# Mutations in a minibinder against ZapA

The target is cell division protein ZapA from Nitrosomonas.

Target sequence: MSSEKSITVKILGCEFSMSCTKEEREGLLYAVSYLDQKIQHIKNEGKIVGNEQIAIVAALQIAHELLTLRSVESFDMSEFKRRIKIIESKLDELLPRKES

Starting binder sequence: SPIAQRIRSLANLINITQETIEIVERIIRKLEEYLRELGEEERRMRRLTRRMIRFFRALKRGLQIIKAILESNKAKVEALKAFLERMLGIDLN

This is the structural model for those sequences.
């Protein structure tokens, strides 16, 4: 059985106390750091004013990232295209030429 | 913004995928021309060429599916961006 302890984290200048196990602590602190990075980026762009609006935009950006996880976008299409071009070039070398 | 960057990244991937499809199409056409020029006595080469054509046609179909998925993802992200801009009264470009 894991003991639960309270930890305090700071987000947008506000302190939050959360219970977590020792096993959960590292993951929770990583998530707080990740959220804080999103918030700081939004603030530094200067397009959004107000902590509630900043928090909403950060949450929706994270939701967008979650909705696109495991997409086909991780496939390296640029490298694949490069390899296909090499195959075409080798084919051009091997096939007989007709009035080109 | 990160959303706008995602949209641009998806657009770039769609374009690269389309360019790859066009290269594969050229390969298929070259193999089809070669097959038409082979005589019936060249049975081994004809068999190989037909197998290559089938392979590249299957690859083209796979790439078209990938492109359609990327286009669908881009449309979803564009819709999310438009929703956020409307709800929050902001420019996320």
């Amino acid at each position: 059985m894991s003991s639960e302890k309270s930890i305090t984290v700071k987000i947008l200048g506000c302190e939050f106390s959360m219970s977590c196990t020792k096993e959960e602590r590292e993951g929770l602190l990583y998530a707080v750091s990740y959220l804080d990075q999103k918030i700081q980026h939004i603030k530094n762009e200067g397009k959004i004013v107000g902590n509630e609006q900043i928090a909403i935009v950060a949450a929706l950006q994270i939701a967008h990232e979650l909705l696109t996880l495991r997409s086909v976008e991780s496939f390296d299409m640029s490298e694949f295209k490069r390899r296909i071009k090499i195959i075409e070039s080798k084919l051009d070398e091997l096939l007989p030429r007709k009035e080109s | 913004s990160p959303i706008a960057q995602r949209i641009r990244s998806l657009a770039n991937l769609i374009n690269i995928t389309q360019e790859t499809i066009e290269i594969v199409e050229r390969i298929i056409r070259k193999l089809e021309e070669y097959l038409r020029e082979l005589g019936e006595e060249e049975r081994r080469m004809r068999r190989l060429t037909r197998r290559m054509i089938r392979f590249f046609r299957a690859l083209k179909r796979g790439l078209q599916i990938i492109k359609a998925i990327l286009e669908s993802n881009k449309a979803k992200v564009e819709a999310l961006k438009a929703f956020l801009e409307r709800m929050l009264g902001i420019d996320l470009n």

All structures and binding outcomes here are computational predictions, and none has been measured.

## Step 1: I3R, R26Y, I69V, N93D

Together, I3R, R26Y, I69V and N93D are predicted to be deleterious, so the starting design remains the template, the best design so far. In it, binder Arg26 on helix 1 forms a salt bridge with target Glu88, and binder Ile69 on helix 2 rests against target Val72. Tyrosine removes the charge and valine shortens the reach. Either could matter, but the variant cannot be placed reliably on ZapA.

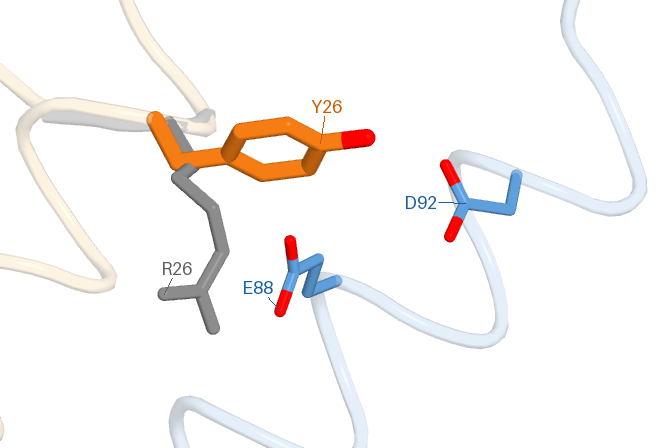
R26Y overlaid on the template's pose, with the old side chain gray, the new one orange and target Glu88 and Asp92 blue. Only one of the repeated predictions is pictured each time, with dashes for its possible hydrogen bonds; the text follows the consensus of the predictions, so the two can differ.

## Step 2: P2S, N73D

The pair P2S and N73D is predicted to be neutral and is not kept. Binder Asn73, on helix 2, hydrogen-bonds to target Glu73, whereas aspartate, a poor partner for another acid, makes no lasting contact. The binder shifts, and its new Ser2 grazes target Leu67.

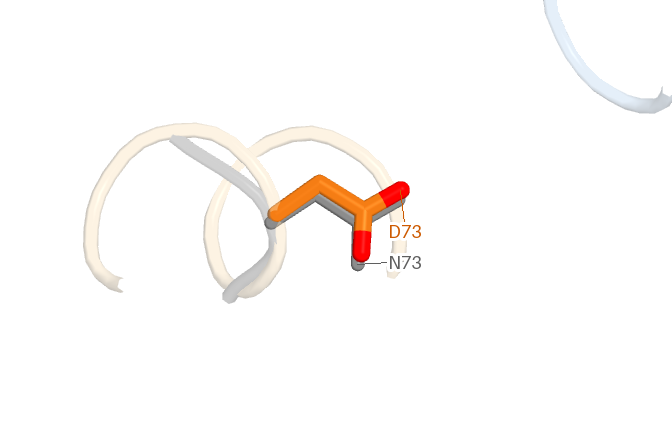
N73D, with the previous binder overlaid on the new pose.

## Step 3: I16T, E78M

With I16T and E78M the modelled interface improves, and this variant becomes the template. On helix 1, Ile16 lies against target Met77 and Lys81, while the smaller threonine keeps only Met77. Binder position 78, on helix 2, has no stable contact before or after. The pose shifts, bringing binder Arg6 near the similarly charged target Arg70. These contacts do not explain the gain.

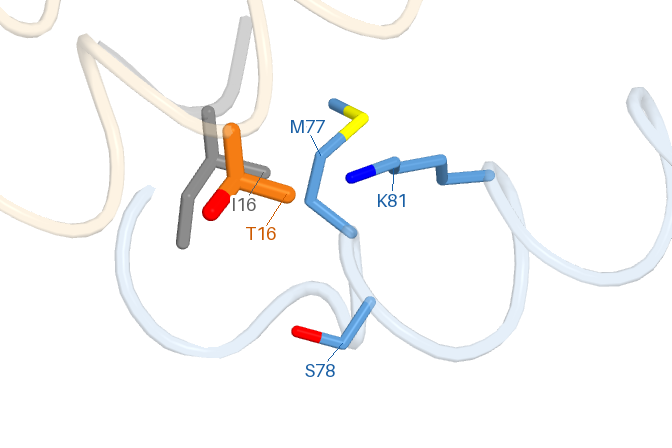
I16T beside target Met77, Ser78 and Lys81.

## Step 4: L13I, E37R, R86M

Combining L13I, E37R and R86M is expected to make little difference, and the template stands. Binder Met86, on helix 2, reaches the hydrophobic strand residues Ile11 and Phe16 of ZapA, and binder Arg37 meets target Lys98. However, binder Ile13 only brushes target Glu73, where leucine sits more snugly, and binder Ile66 leaves target Met77. Gains and losses may cancel.

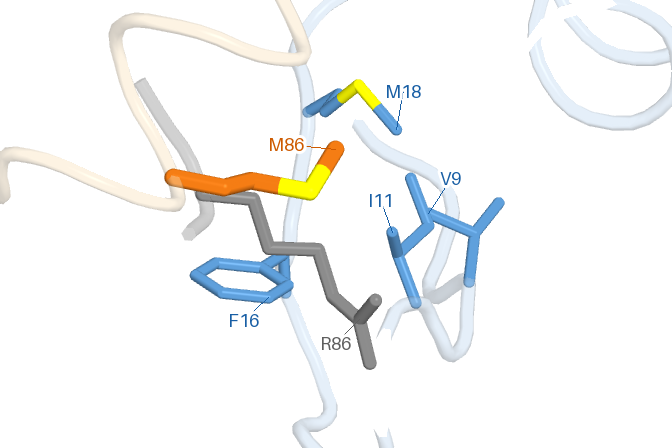
R86M near target Val9, Ile11, Phe16 and Met18, with the previous binder overlaid on the new pose.

## Step 5: T16F, L31F, K76R, I90K

The set T16F, L31F, K76R and I90K is predicted to be strongly deleterious and is dropped. In the template, helix 1 residues Thr16 and Leu31 touch target Met77 and Leu91 respectively, while the other two positions make no lasting contact. Phenylalanines may be too bulky there, but the variant has no dependable pose in which to check this.

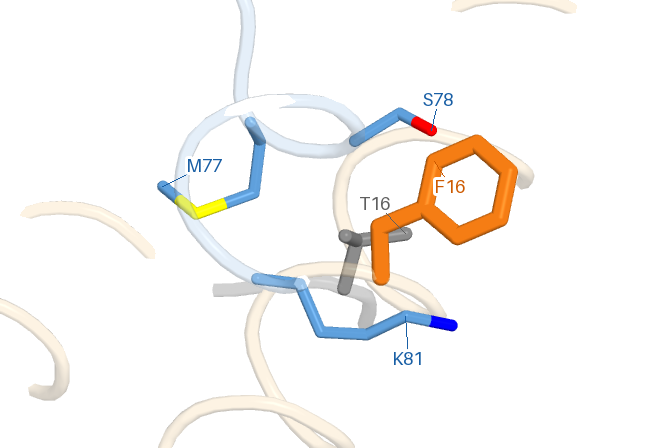
T16F with target Met77, Ser78 and Lys81.

## Step 6: T16F, I23H, L70K, L92Q

T16F, I23H, L70K and L92Q are expected to hurt badly, so the template is unchanged. Binder Ile23, midway along helix 1, nestles among target Lys81, Ile84, Lys85 and Glu88, and binder Leu70 covers target Val72 and Glu73. Polar replacements could spoil this packing, although T16F is again a suspect and the variant's placement is uncertain.

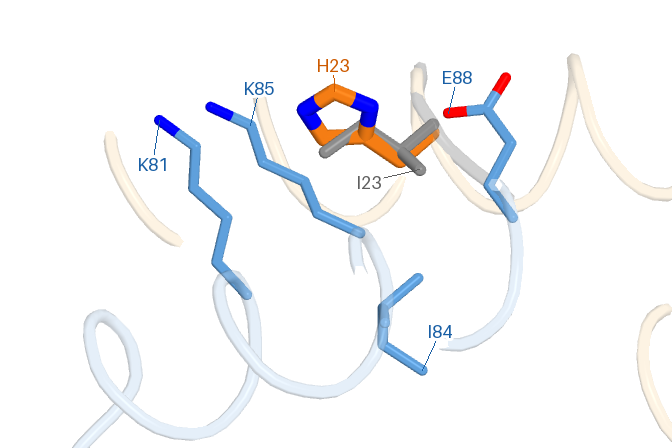
I23H overlaid on the template's pose, among target Lys81, Ile84, Lys85 and Glu88.

## Step 7: L13I, V77A, F83L, R86M

The combination of L13I, V77A, F83L and R86M is predicted to be beneficial, and all four enter the template. The far end of helix 2 now engages ZapA. Binder Leu83 fits among target Leu35, Ala55, Ala58 and Ala59, where phenylalanine has no stable contact. Binder Ala77 meets target Leu66, and binder Met86 covers target Ile11 and Phe16. Elsewhere, binder Lys76 gains a salt bridge to target Glu65, and binder Arg6 a hydrogen bond to the backbone of target Leu66.

Since L13I and R86M are neutral alongside E37R in step 4, the smaller side chains at 77 and 83 may be what lets the helix settle onto this nonpolar surface. Neither is tested alone.

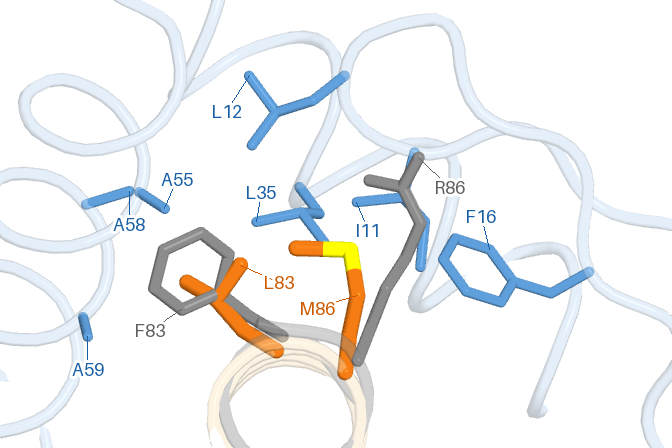
F83L and R86M near target Ile11, Phe16, Leu35, Ala55, Ala58 and Ala59, with the previous binder overlaid on the new pose.

## Step 8: A79R, A82M

The modelled interface deteriorates with A79R and A82M, and neither is retained. On helix 2, Ala79 sits against target Ala31 and Tyr34, and binder Ala82 skims target Ile11. Both longer replacements lose contact, the pose shifts, and binder Ala75 and Lys76 come away from target Tyr30 and Tyr34. The helices probably approach too closely here for long side chains.

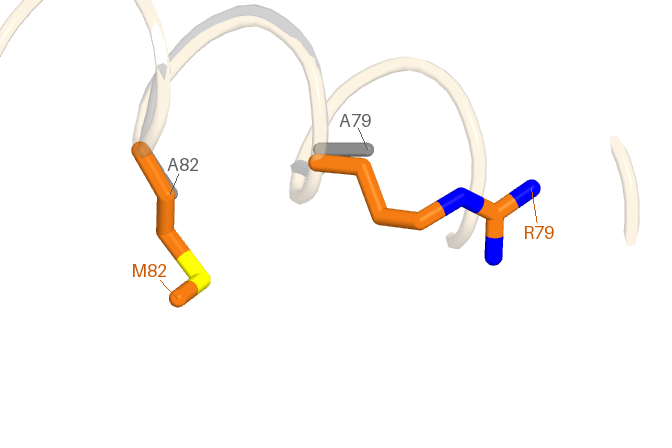
A79R and A82M, with the previous binder overlaid on the new pose.

## Step 9: I23Y, M87Y

I23Y with M87Y is expected to hurt and is set aside. Binder Tyr23 keeps only target Lys85 from the cluster that surrounds isoleucine. Near the end of helix 2, Tyr87 keeps target Ala55 but trades target Ile56 for Leu12 and Glu52. Rigid rings may fit these sites less well than aliphatic chains, even though binder Thr20 and Val24 pick up target Ile84.

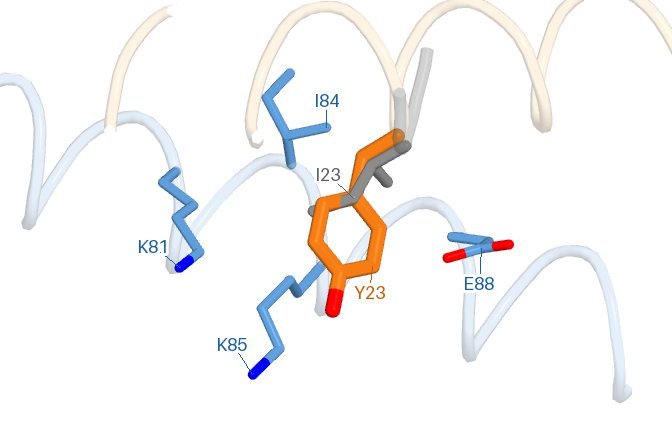
I23Y with target Lys81, Ile84, Lys85 and Glu88.

## Step 10: T16I, M78E, L83F

Restoring three starting residues through T16I, M78E and L83F is predicted to be highly deleterious, so the template holds. Binder position 16 touches target Met77 and Lys81 either way. Binder Met78 by now lies on target Gly27 and Leu28, which glutamate fails to do, and binder Phe83 loses the pocket that leucine fills. This suggests that the damage comes from lost nonpolar packing on helix 2.

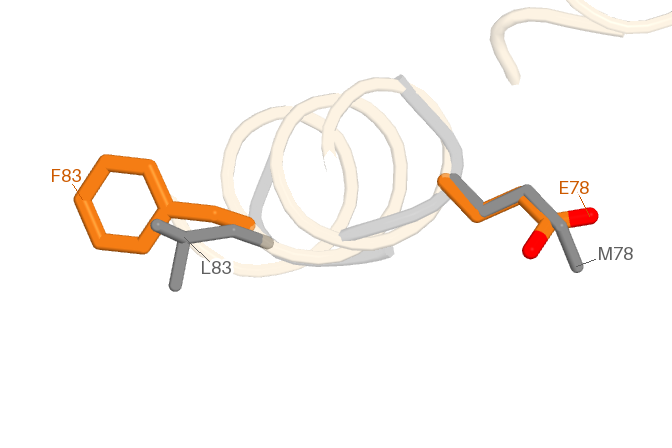
L83F and M78E, with the previous binder overlaid on the new pose.

## Step 11: K76W, M78A, L83R

Under K76W, M78A and L83R the modelled interface deteriorates, and the variant is discarded. Binder Trp76 gives up the salt bridge to target Glu65 and lies along target Tyr34, Gln37 and Lys38. Binder Ala78 loses contact, while binder Arg83 leaves the hydrophobic pocket to pair with target Asp36. The binder shifts and its N-terminus meets target Glu26 and Tyr30, apparently without making up the loss.

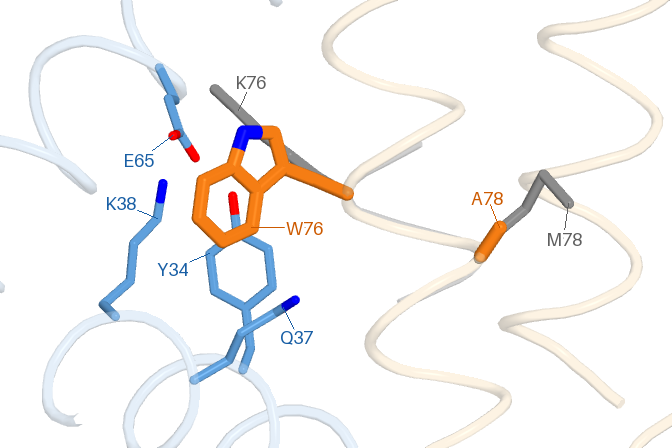
K76W and M78A near target Tyr34, Gln37, Lys38 and Glu65, with the previous binder overlaid on the new pose.

## Step 12: E19F, E37K, A75I

E19F, E37K and A75I are expected to help and are carried forward as the new template. On helix 2, Ile75 keeps alanine's contacts with target Tyr30 and Ala31 and extends to target Gly27 and Tyr34. On helix 1, Phe19 gives up a salt bridge to target Lys81, and binder position 37 still only grazes target Lys98. Broader hydrophobic coverage at 75 is a plausible source of the gain, though no variant isolates it.

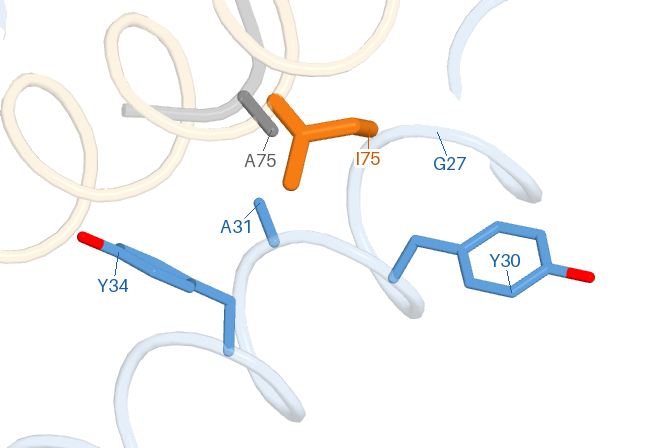
A75I with target Gly27, Tyr30, Ala31 and Tyr34.

## Step 13: I23L, Y34W, L83E, D91N

Taken together, I23L, Y34W, L83E and D91N are predicted to be severely deleterious, and none is kept. Binder Leu23 loses target Lys81, while binder Trp34 preserves the packing against target Leu95 and Pro96. Binder Glu83 no longer occupies leucine's pocket, probably because burying a charge there is costly. The pose also moves, separating binder Arg6 from target Leu66.

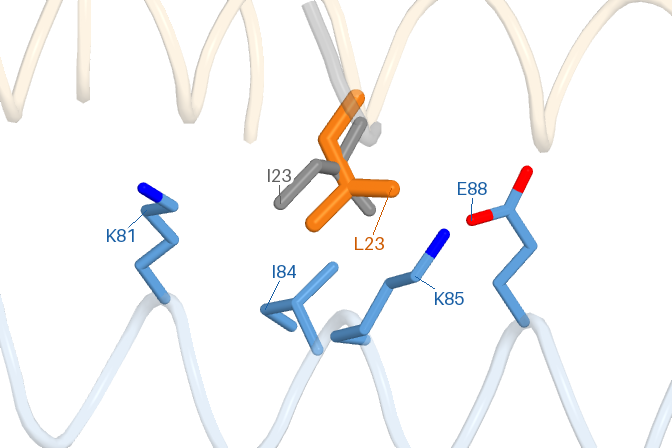
I23L near target Lys81, Ile84, Lys85 and Glu88, with the previous binder overlaid on the new pose.

## Step 14: L59V, A77L, L80I

The helix 2 mutations L59V, A77L and L80I are expected to hurt, leaving the template as it is. Binder Val59 and Leu77 keep their respective target partners, Phe80 and Leu66. Binder Leu80 spans target Ala59, Ile62, Ala63 and Leu66, but isoleucine holds only Ile62 and Ala63. Its branch near the backbone may suit the site poorly, or the added bulk at 77 may displace neighbours, as binder Arg6 loses target Leu66.

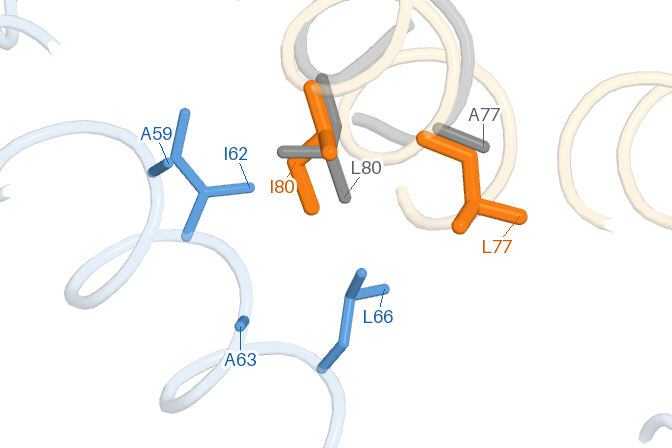
L80I and A77L with target Ala59, Ile62, Ala63 and Leu66.

## Step 15: R6H, I13K, Y34H, M78E

R6H, I13K, Y34H and M78E are predicted to be deleterious and are not adopted. Early in helix 1, His6 replaces arginine's salt bridge to target Glu73 with a hydrogen bond and no longer reaches target Leu66. Binder His34 loses target Pro96, and binder Glu78 merely skims the patch that methionine covers. These losses seem to outweigh a new hydrogen bond from binder Lys13 to the backbone of target Glu73.

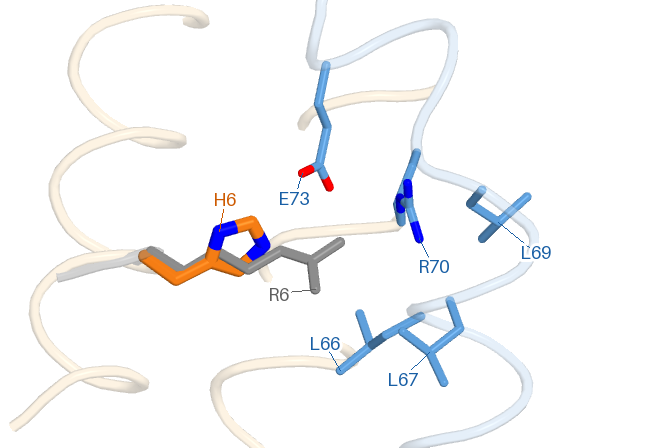
R6H with target Leu66, Leu67, Leu69, Arg70 and Glu73.

## Step 16: I75M, K76M, L83I

With I75M, K76M and L83I the modelled interface deteriorates sharply, and the template stays. Binder Met75 loses target Gly27, and binder Ile83 loses target Ala58. Binder Met76 retains lysine's packing but cannot form its salt bridge with target Glu65. All three replacements are hydrophobic, which suggests that this surface also demands a particular shape or charge.

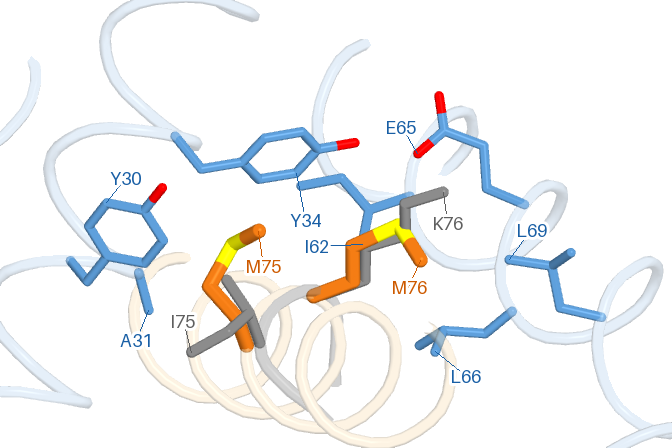
K76M and I75M with target Tyr30, Ala31, Tyr34, Glu65, Leu66 and Leu69.

## Step 17: T17L, Y34D, L59N, L80Q

The mutations T17L, Y34D, L59N and L80Q are expected to hurt greatly and are dropped. In the template, binder Thr17 touches target Met77, binder Tyr34 covers target Leu95 and Pro96, and binder Leu59 meets target Phe80. Binder Leu80 fills the site around target Ile62. Making the last three polar probably undermines widely separated hydrophobic contacts, although no trustworthy pose emerges to confirm it.

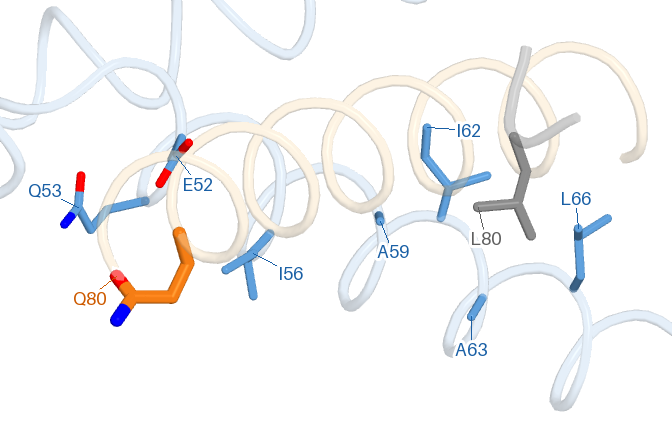
L80Q overlaid on the template's pose, with target residues including Ala59, Ile62, Ala63 and Leu66.

## Step 18: N73M, A79I, L83I, L84N

N73M, A79I, L83I and L84N are predicted to be strongly deleterious, so the template is retained. Binder Met73 lies against ZapA but lacks asparagine's hydrogen bonds to target Glu73 and the backbone of target Leu69. Binder Ile79 adds target Leu35 and Ile62, yet binder Ile83 loses target Ala55 and Ala58, and binder Asn84 loses a faint contact with target Ala59. Bulk at 79 may prop the helix away from the pocket.

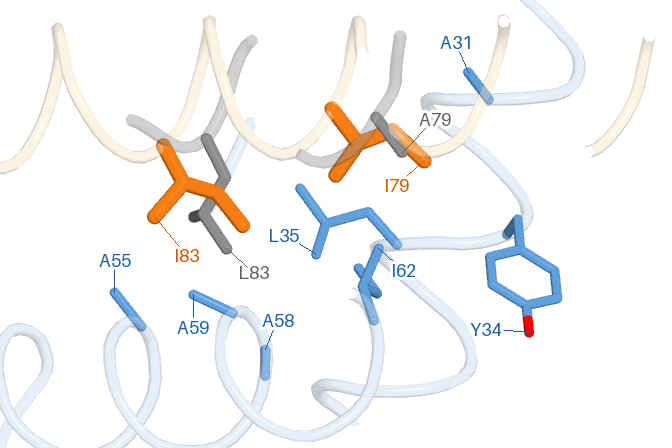
L83I and A79I with target Ala31, Tyr34, Leu35, Ala55, Ala58, Ala59 and Ile62.

## Step 19: I75M, A79I

Pairing I75M with A79I makes the modelled interface deteriorate steeply, and neither is kept. Binder Ile79 again reaches target Leu35 and Ile62, but its neighbours lose ground. Binder Met75 holds only target Tyr30, binder Met78 leaves target Gly27, and binder Leu83 leaves target Ala55. As in steps 8 and 18, a larger residue at 79 may act as a wedge, though it never changes alone.

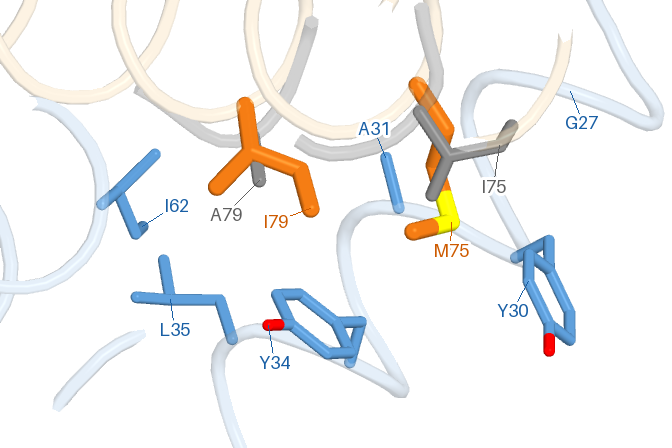
A79I and I75M with target Gly27, Tyr30, Ala31, Tyr34, Leu35 and Ile62.

## The resulting design: L13I, I16T, E19F, E37K, A75I, V77A, E78M, F83L, R86M

The best design is the template from step 12, which also carries the mutations of steps 3 and 7. Its interface is modelled with confidence and is predicted to be far better than the starting one.

Final binder sequence: SPIAQRIRSLANIINTTQFTIEIVERIIRKLEEYLRKLGEEERRMRRLTRRMIRFFRALKRGLQIIKAILESNKIKAMALKALLEMMLGIDLN

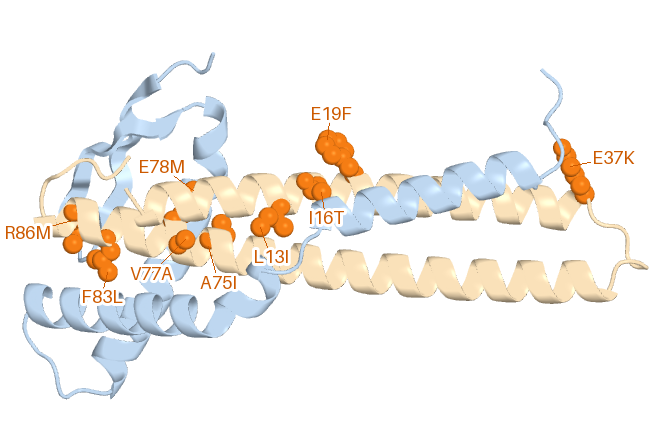
The whole final complex, with ZapA pale blue, the binder pale orange and side chains that differ from the start as orange spheres.

## What ZapA wants from a binder

The predictions favor a closely fitted, mostly nonpolar face toward the end of helix 2. Binder Leu83 fills the pocket formed by target Leu35, Ala55, Ala58 and Ala59, and binder Leu80 stretches from target Ala59 to Leu66. Binder Ile75 and a small Ala79 suit the surface around target Ala31 and Tyr34, with alanines also at 77 and 82. Methionines at binder positions 78, 86 and 87 cover adjoining hydrophobic patches.

Along ZapA's C-terminal helix, the favored design sets binder Ile23 against target Ile84, binder Leu59 and Leu63 against target Phe80, and a compact Thr16 beside target Met77. Binder Tyr34 covers target Leu95 and Pro96 just beyond. Polar links flank the packing: binder Arg6 and Asn73 with target Glu73, binder Lys76 with target Glu65, and binder Arg26 and Lys30 with target Glu88.

Because the mutations come in groups, single-position rules are inferences. With that limit, the predictions favor avoiding charged, aromatic or beta-branched residues at binder position 83, bulk at 79, glutamate at 78, rings at 16 and 23, and polar replacements for the interface leucines. They also favor keeping the hydrogen bonds at 73 and the positive charge at 76 over adding more hydrophobic surface there.